# Side-chain swaps in an antibody Fv against a DUF1922 protein

Our target is a DUF1922 domain-containing protein from unclassified Candidatus Bathyarchaeota.

Here is its sequence: MGAALSLGRYIVFICPRCGMPRYAREGQKTAKCLYCGFRISLNPLKVRILLRTESSRIAREAVEKYKAKSLPHRKKYFG

And here is the starting Fv, each chain numbered sequentially: VH: QITLKESGPTLVKPTQTLTLTCTVSGFSLTDDNVHWIRQPPGKALEWLGVIYLNDNKRYNAAFMSRLTITKDNSKNQVVLTMNNMDPVDTATYYCARESGTILGFDYWGQGTLVTVSS VL: DIQMTQSPSSLSASVGDRVTITCKASQDVDDNLAWYQQKPGKAPKLLIYDADKRYTGVPDRFSGSGYGTDFTFTISSLQPEDIATYFCQQHDIAPETFGQGTKLEIK

The two are predicted to dock like this:
């Protein structure tokens, strides 16, 4: 087994280009914004972090929550 | 039911332009991305490109000079245009969804085989 | 471009066997790696995302592990319906690239 199970925390953060949320493992160097395609440098001094959690599920759910707040009227068009 | 379906010609002559349309259902093109990927017979998948939700485009540099991806959110369509087709472009062409949350292609169209031949 | 190299290129195993496939990226992709199953004439199916997370509805015999450049995909107890080609994909840096695939057969 090559993976380090000690990668325990996730961050939820905001794309600096478009404001849409993403999550990544803490310590990751970059992340691709899924809204605009911008490659985000995860410099801890420059990235706006909304949440830290040990649960990937909580991070993913938080991204869905913040995404819904950022997209006007998104939920009423989603079947 | 989330679905994607590729449509367009299945036979194209060398030098002609290929136009394929991906029609989606069960999700909005304002929420999730659609990528184009192809698979030459018996070979690995090749990523072609994407148009992001804000209309930013990314193309594989190998195809960039002859590739255009556009979308029409009201028609639920993403259109691939590839100029100057060559027999080496013979492949099954897929469109696939990338959700706005996870990285990966979780829904794919059935694919359409495009043969480029004289 | 990031090159994805799978090993082995093909393998044959018996029902009930543990099957292991590896994928090596030519540079660090963090956990931005997915695994797919593709049956002949069909589109790929996503099995694993974020290197080690099972996609919804995927049986728990399928698992993934790894970080950085070295990744492993495992089927814990091979079933007859698992005959397919399996391949990895990095989705960290465009162009998103795929491994050449591992053809899995039942003997």
């Amino acid at each position: 087994m090559g993976a380090a199970l000690s990668l325990g925390r996730y961050i939820v953060f905001i794309c600096p280009r478009c404001g849409m949320p993403r999550y990544a493992r803490e310590g990751q160097k970059t992340a691709k914004c899924l809204y605009c395609g911008f490659r985000i440098s995860l410099n801890p001094l420059k990235v706006r972090i909304l949440l830290r959690t040990e649960s990937s599920r909580i991070a993913r759910e938080a991204v869905e929550k913040y995404k819904a707040k950022s997209l006007p009227h998104r939920k009423k068009y989603f079947g | 039911q989330i679905t994607l379906k590729e449509s367009g010609p299945t036979l194209v002559k060398p030098t002609q332009t290929l136009t394929l349309t991906c029609t989606v259902s069960g999700f909005s093109l304002t929420d999730d991305n659609v990528h184009w990927i192809r698979q030459p017979p018996g070979k690995a998948l090749e990523w072609l490109g994407v148009i992001y939700l804000n209309d930013n485009k990314r193309y594989n540099a190998a195809f960039m000079s002859r590739l255009t991806i556009t979308k029409d959110n009201s028609k639920n369509q993403v259109v691939l245009t590839m100029n100057n087709m060559d027999p080496v472009d013979t492949a099954t062409y897929y469109c696939a969804r990338e959700s706005g949350t996870i990285l990966g292609f979780d829904y794919w169209g059935q694919g359409t085989l495009v043969t480029v031949s004289s | 471009d990031i090159q994805m190299t799978q090993s082995p290129s093909s393998l044959s195993a018996s029902v009930g066997d543990r099957v292991t496939i590896t994928c090596k990226a030519s540079q660090d992709v963090d956990d931005n790696l997915a695994w797919y199953q593709q049956k002949p004439g069909k589109a790929p199916k996503l099995l694993i995302y974020d290197a080690d997370k099972r996609y919804t509805g995927v049986p728990d015999r399928f698992s993934g592990s790894g970080y950085g450049t070295d990744f492993t995909f495992t089927i814990s107890s091979l079933q007859p319906e698992d005959i397919a080609t399996y391949f990895c994909q990095q989705h960290d840096i465009a162009p998103e690239t795929f491994g050449q695939g591992t053809k899995l057969e039942i003997k």

Every structure and binding effect we discuss is computed, and none has been measured.

1. We begin with H:L53->A in CDR-H2, where H: and L: mark the binder's heavy and light chains and target residues go unprefixed. This binder is a stronger predicted hit than the parent, our best design so far. Both residues rest against Y35 and share a backbone hydrogen bond with it. With alanine, the backbone of H:N54 also bonds to that of Y35, and the H:D31 backbone to K67. The smaller side chain may let the loop settle better, and we carry it forward.

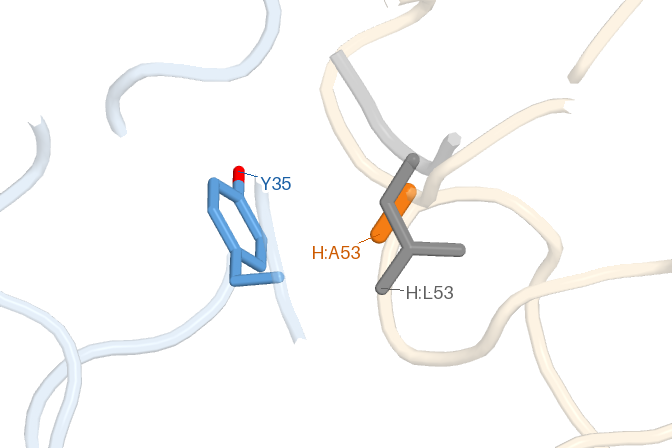
H:L53->A beside Y35, with the old side chain gray, the new one orange and the target blue. The close-ups each come from a single predicted structure, whose polar contacts are dashed; the text goes by what most predictions agree on, which may be fewer bonds.

2. When H:Y52->L is applied next door, binding should weaken sharply. The parent's tyrosine lies across Y35, C36 and G37 in a target loop. The leucine variant has no reliable placement, so we can only infer that it covers this surface poorly. The parent stays.

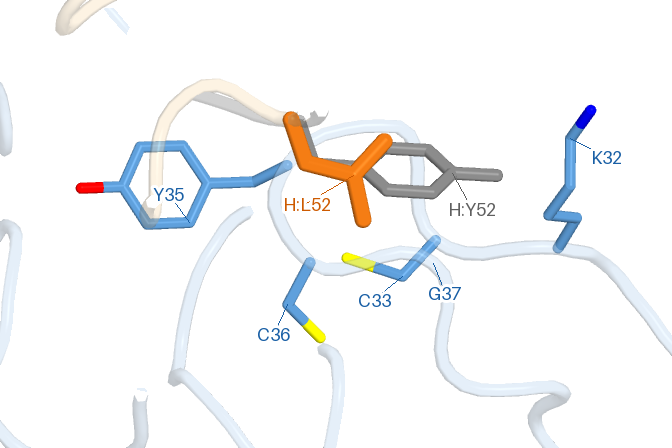
H:Y52->L laid onto the parent's pose, near Y35, C36 and G37.

3. The variant H:Y52->F is predicted to be strongly affinity-lowering. Phenylalanine keeps the ring and drops only the hydroxyl, yet the binding arrangement again becomes uncertain. That suggests the hydroxyl matters, although the parent's packing contacts do not tell us why.

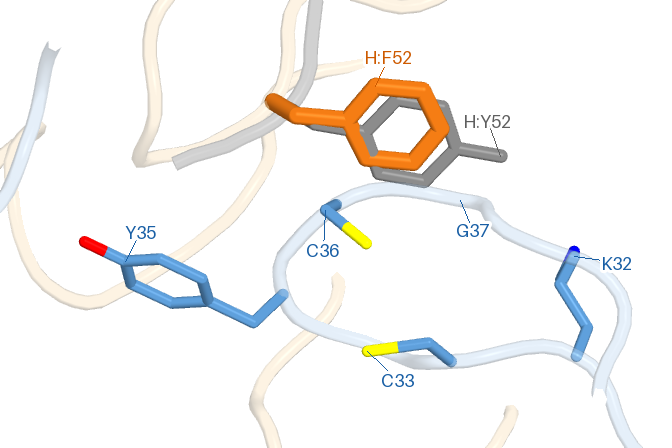
H:Y52->F overlaid on the parent's pose, with Y35, C36 and G37.

4. With H:N54->F, modelled affinity appears far lower than the parent's. This CDR-H2 asparagine nestles against Y35 and C36 and makes the backbone bond gained in step 1. We have no trustworthy structure for the variant, but a bulky ring may not fit so close to the target loop. We keep asparagine.

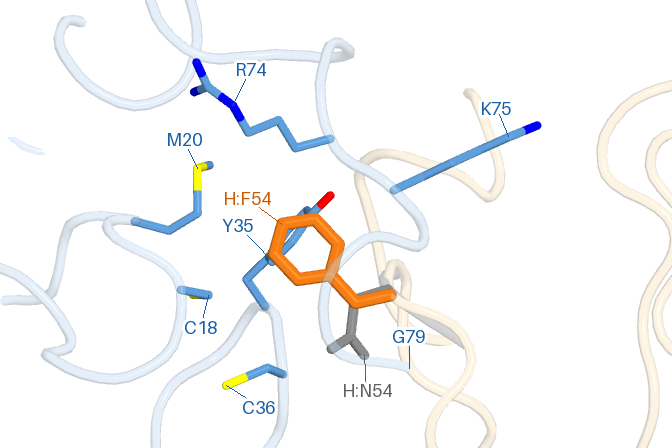
H:N54->F placed on the parent's pose, with target residues including M20, Y35 and C36.

5. In CDR-H3 the swap is H:L103->W, and the computed verdict is destabilizing for binding. Leucine touches both R22 and L34, whereas tryptophan keeps only L34. Elsewhere, H:D31 leaves L71, and H:R58 loses its hydrogen bond to the G37 backbone. The larger side chain probably shifts the fit, and leucine stays.

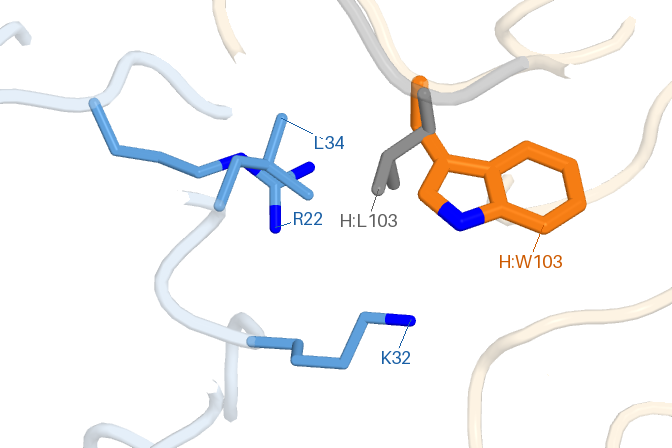
H:L103->W with R22, K32 and L34.

6. Predicted affinity after H:Y52->V stands far below the parent's. Once more the complex cannot be modelled with confidence. Short, branched valine presumably cannot span Y35 through G37, and since leucine and phenylalanine also fare badly, hydrophobicity alone seems insufficient here. Tyrosine remains.

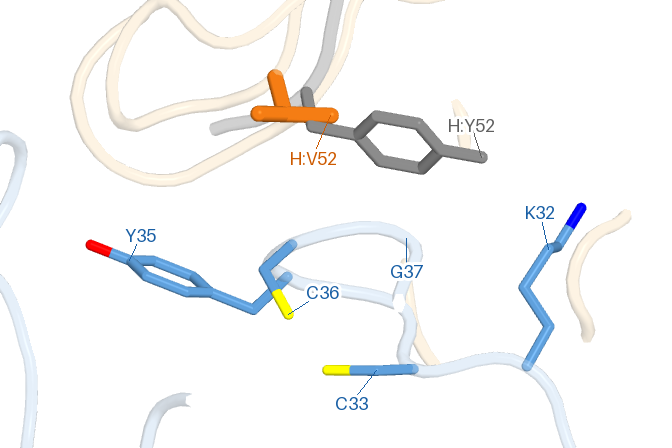
H:Y52->V superimposed on the parent's pose, beside Y35, C36 and G37.

7. The binder with L:K53->D, in CDR-L2, is a stronger predicted hit than the parent. Lysine hydrogen-bonds to Y10 but holds its positive charge near R25. Aspartate instead forms a salt bridge with R60 on a target helix, and the framework's L:Y49 gains packing against that arginine. Reversing the charge plausibly relieves repulsion in this basic patch. This becomes the parent.

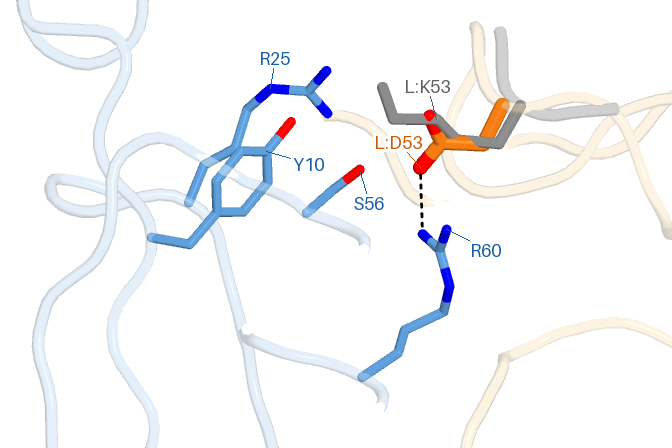
L:K53->D among Y10, R25, S56 and R60.

8. When we apply H:N56->R in CDR-H2, the hold on the target should weaken. Asparagine hydrogen-bonds to the C36 backbone. Arginine trades that bond for packing against C36 and R17, bringing two positive charges together, while L:D50 loses a backbone hydrogen bond to R25. Repulsion and lost bonds likely outweigh the packing, so we keep the parent.

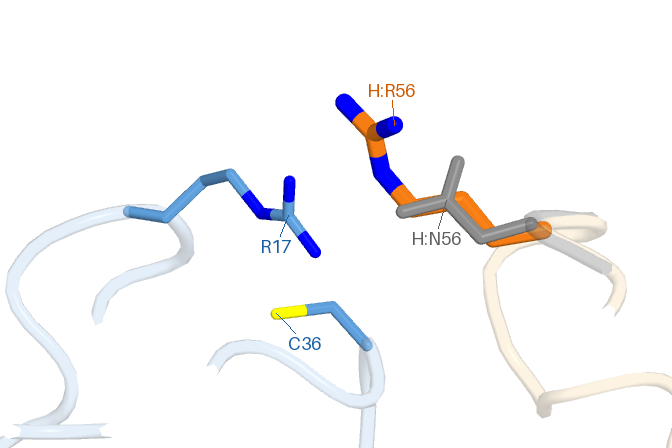
H:N56->R next to R17 and C36.

9. The calculations class H:N33->Y, in CDR-H1, as severely affinity-lowering. The parent's asparagine hydrogen-bonds to the backbone of L34. Tyrosine leaves us without a dependable pose, perhaps because it is too long to make that bond and crowds the loop. Asparagine stays.

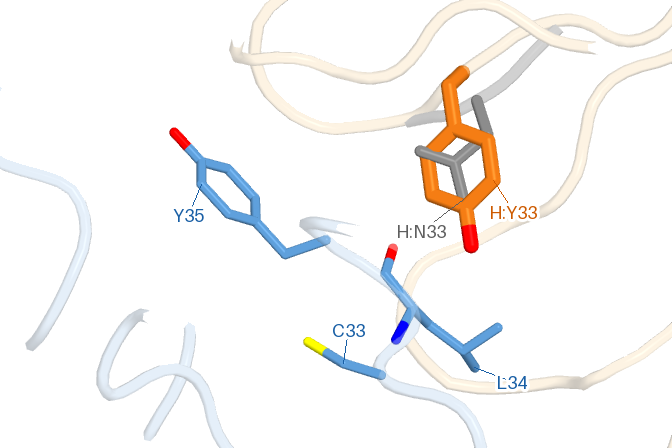
H:N33->Y laid onto the parent's pose, with C33, L34 and Y35.

10. For H:T101->H in CDR-H3, computed affinity looks much lower than the parent's. Threonine sits against the helical residues R60, V63 and E64. Histidine touches only E64, albeit with a hydrogen bond, and neighbouring H:I102 comes away from R60. This helix face seems to suit the compact threonine, which we retain.

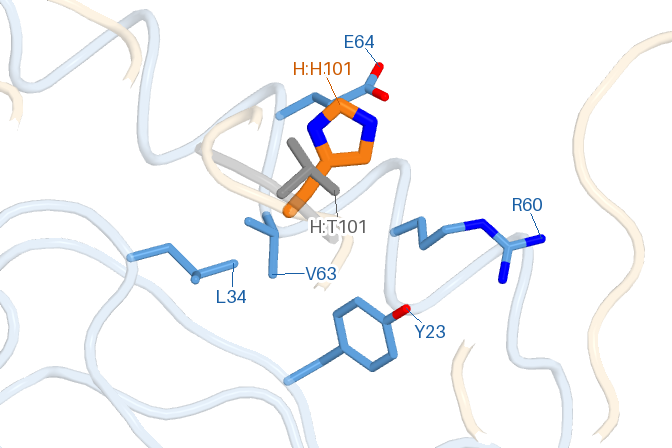
H:T101->H with target residues including R60, V63 and E64.

11. The swap is L:D30->Y in CDR-L1, and the predicted verdict is stabilizing for binding. Tyrosine keeps the contact with Q28 and replaces a salt bridge to K29 with a hydrogen bond to its backbone. H:L103 now reaches K32 and L:Y67 reaches L7, while R25 loses its bonds to L:D50 and L:D52. The new bond and packing apparently outweigh those losses, and this becomes the parent.

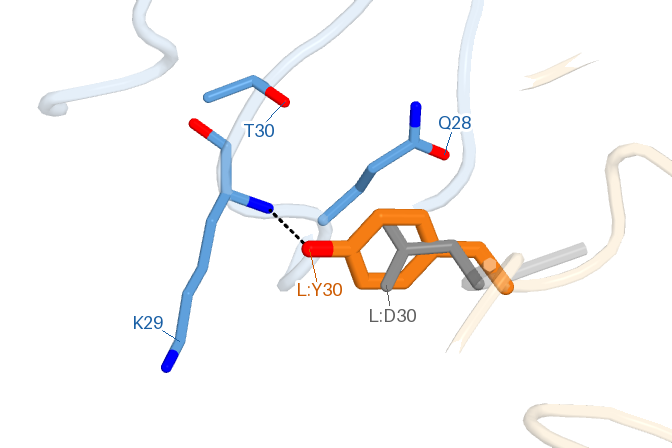
L:D30->Y alongside Q28, K29 and T30.

12. Expected affinity after H:E98->G falls below the parent's. This CDR-H3 glutamate pairs with the charge of K32 and leans on L34. Glycine makes no lasting contact, and H:L103 slips off R22 and K32. A new backbone hydrogen bond from L:H91 to K32 seems too little compensation, so glutamate stays.

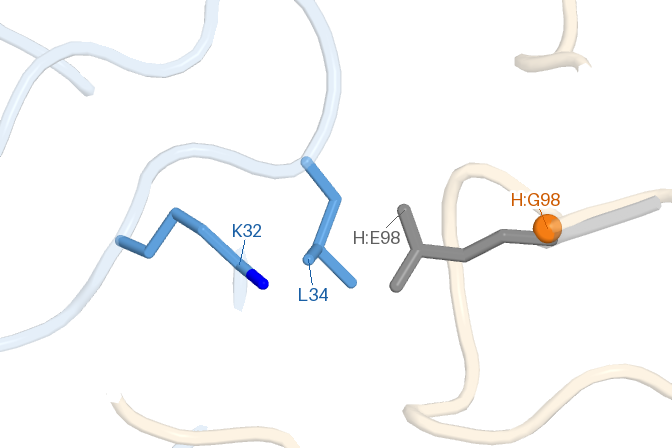
H:E98->G with K32 and L34.

13. The binder with L:D53->S is predicted to be a comparable hit to the parent. Aspartate here bonds to S56 and bridges to R60, while serine only grazes R60. So the gain in step 7 may owe more to removing lysine than to making a salt bridge. The parent keeps aspartate.

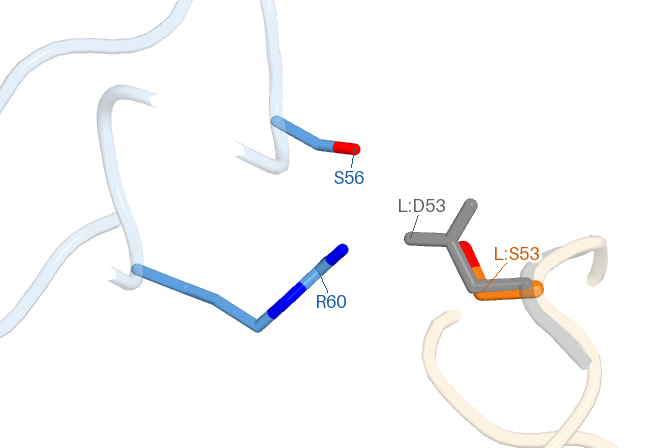
L:D53->S near S56 and R60.

14. With H:D32->G applied in CDR-H1, binding should persist about unchanged. The aspartate's salt bridge to K67 disappears, as does the bond from H:R58 to G37. However, H:T101 picks up a hydrogen bond to K67, which may compensate. We stay with the parent.

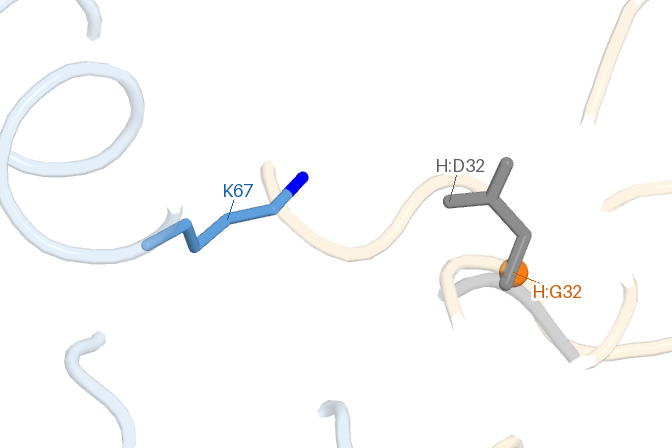
H:D32->G beside K67.

15. The variant H:E98->P is modelled as strongly affinity-lowering. Like glycine, proline gives up K32 and L34. It also costs the bonds from H:N54 to Y35 and H:R58 to G37, and the contact of H:T101 with R60, though L:N32 gains a bond to R22. Its rigid backbone may spread the disturbance, and we keep glutamate.

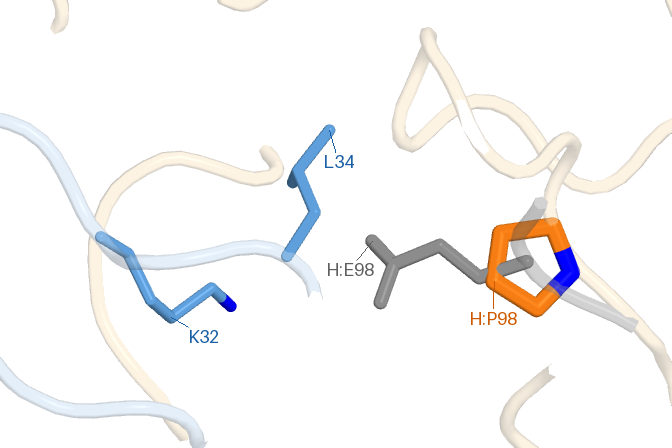
H:E98->P with K32 and L34.

16. With H:A53->L, which reverses step 1, predicted affinity appears lower than the parent's. Position 53 keeps its own contacts, but H:N54 loses its backbone bond and packing with Y35, and H:I102 leaves R60. New contacts from H:Y52, L:N32 and L:H91 seem not to make up for that. Alanine stays, its benefit again appearing to run through its neighbour.

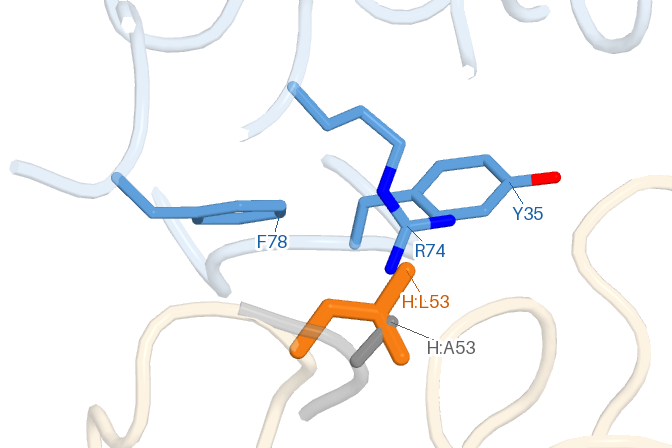
H:A53->L with Y35, R74 and F78.

The best design therefore carries H:L53->A, L:K53->D and L:D30->Y. It has a confidently modelled interface and is predicted to bind far better than the start.

Here is its sequence: VH: QITLKESGPTLVKPTQTLTLTCTVSGFSLTDDNVHWIRQPPGKALEWLGVIYANDNKRYNAAFMSRLTITKDNSKNQVVLTMNNMDPVDTATYYCARESGTILGFDYWGQGTLVTVSS VL: DIQMTQSPSSLSASVGDRVTITCKASQDVYDNLAWYQQKPGKAPKLLIYDADDRYTGVPDRFSGSGYGTDFTFTISSLQPEDIATYFCQQHDIAPETFGQGTKLEIK

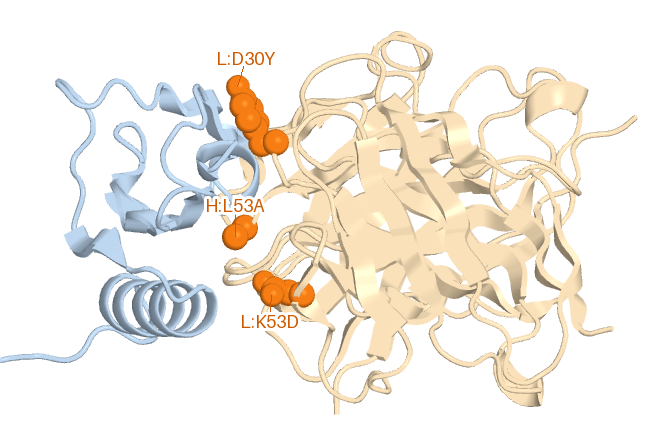
The whole final complex, target pale blue and binder pale orange, with side chains that differ from the start as orange spheres.

So what does this target want? The predictions favor a close fit along its L34 to G37 stretch, much of it through backbone hydrogen bonds. That means tyrosine at H:52, a small alanine at H:53, and compact, polar asparagines at H:33, H:54 and H:56. In CDR-H3 they favor glutamate at H:98 to pair with K32, threonine at H:101 against the helix, and leucine at H:103 against R22, K32 and L34.

On the light chain, they favor tyrosine at L:30 and either aspartate or serine at L:53. L:D31, L:D92 and L:E96 meet the basic R25, R39 and K32, though no swap tests them. Salt bridges differ in predicted value: those from H:D32 and L:D53 can each go at little cost, whereas replacing H:E98 hurts.

The predictions argue against positive charges near R17 or R25, bulky rings at H:33, H:54, H:101 and H:103, glycine or proline at H:98, and even the loss of the hydroxyl from H:Y52.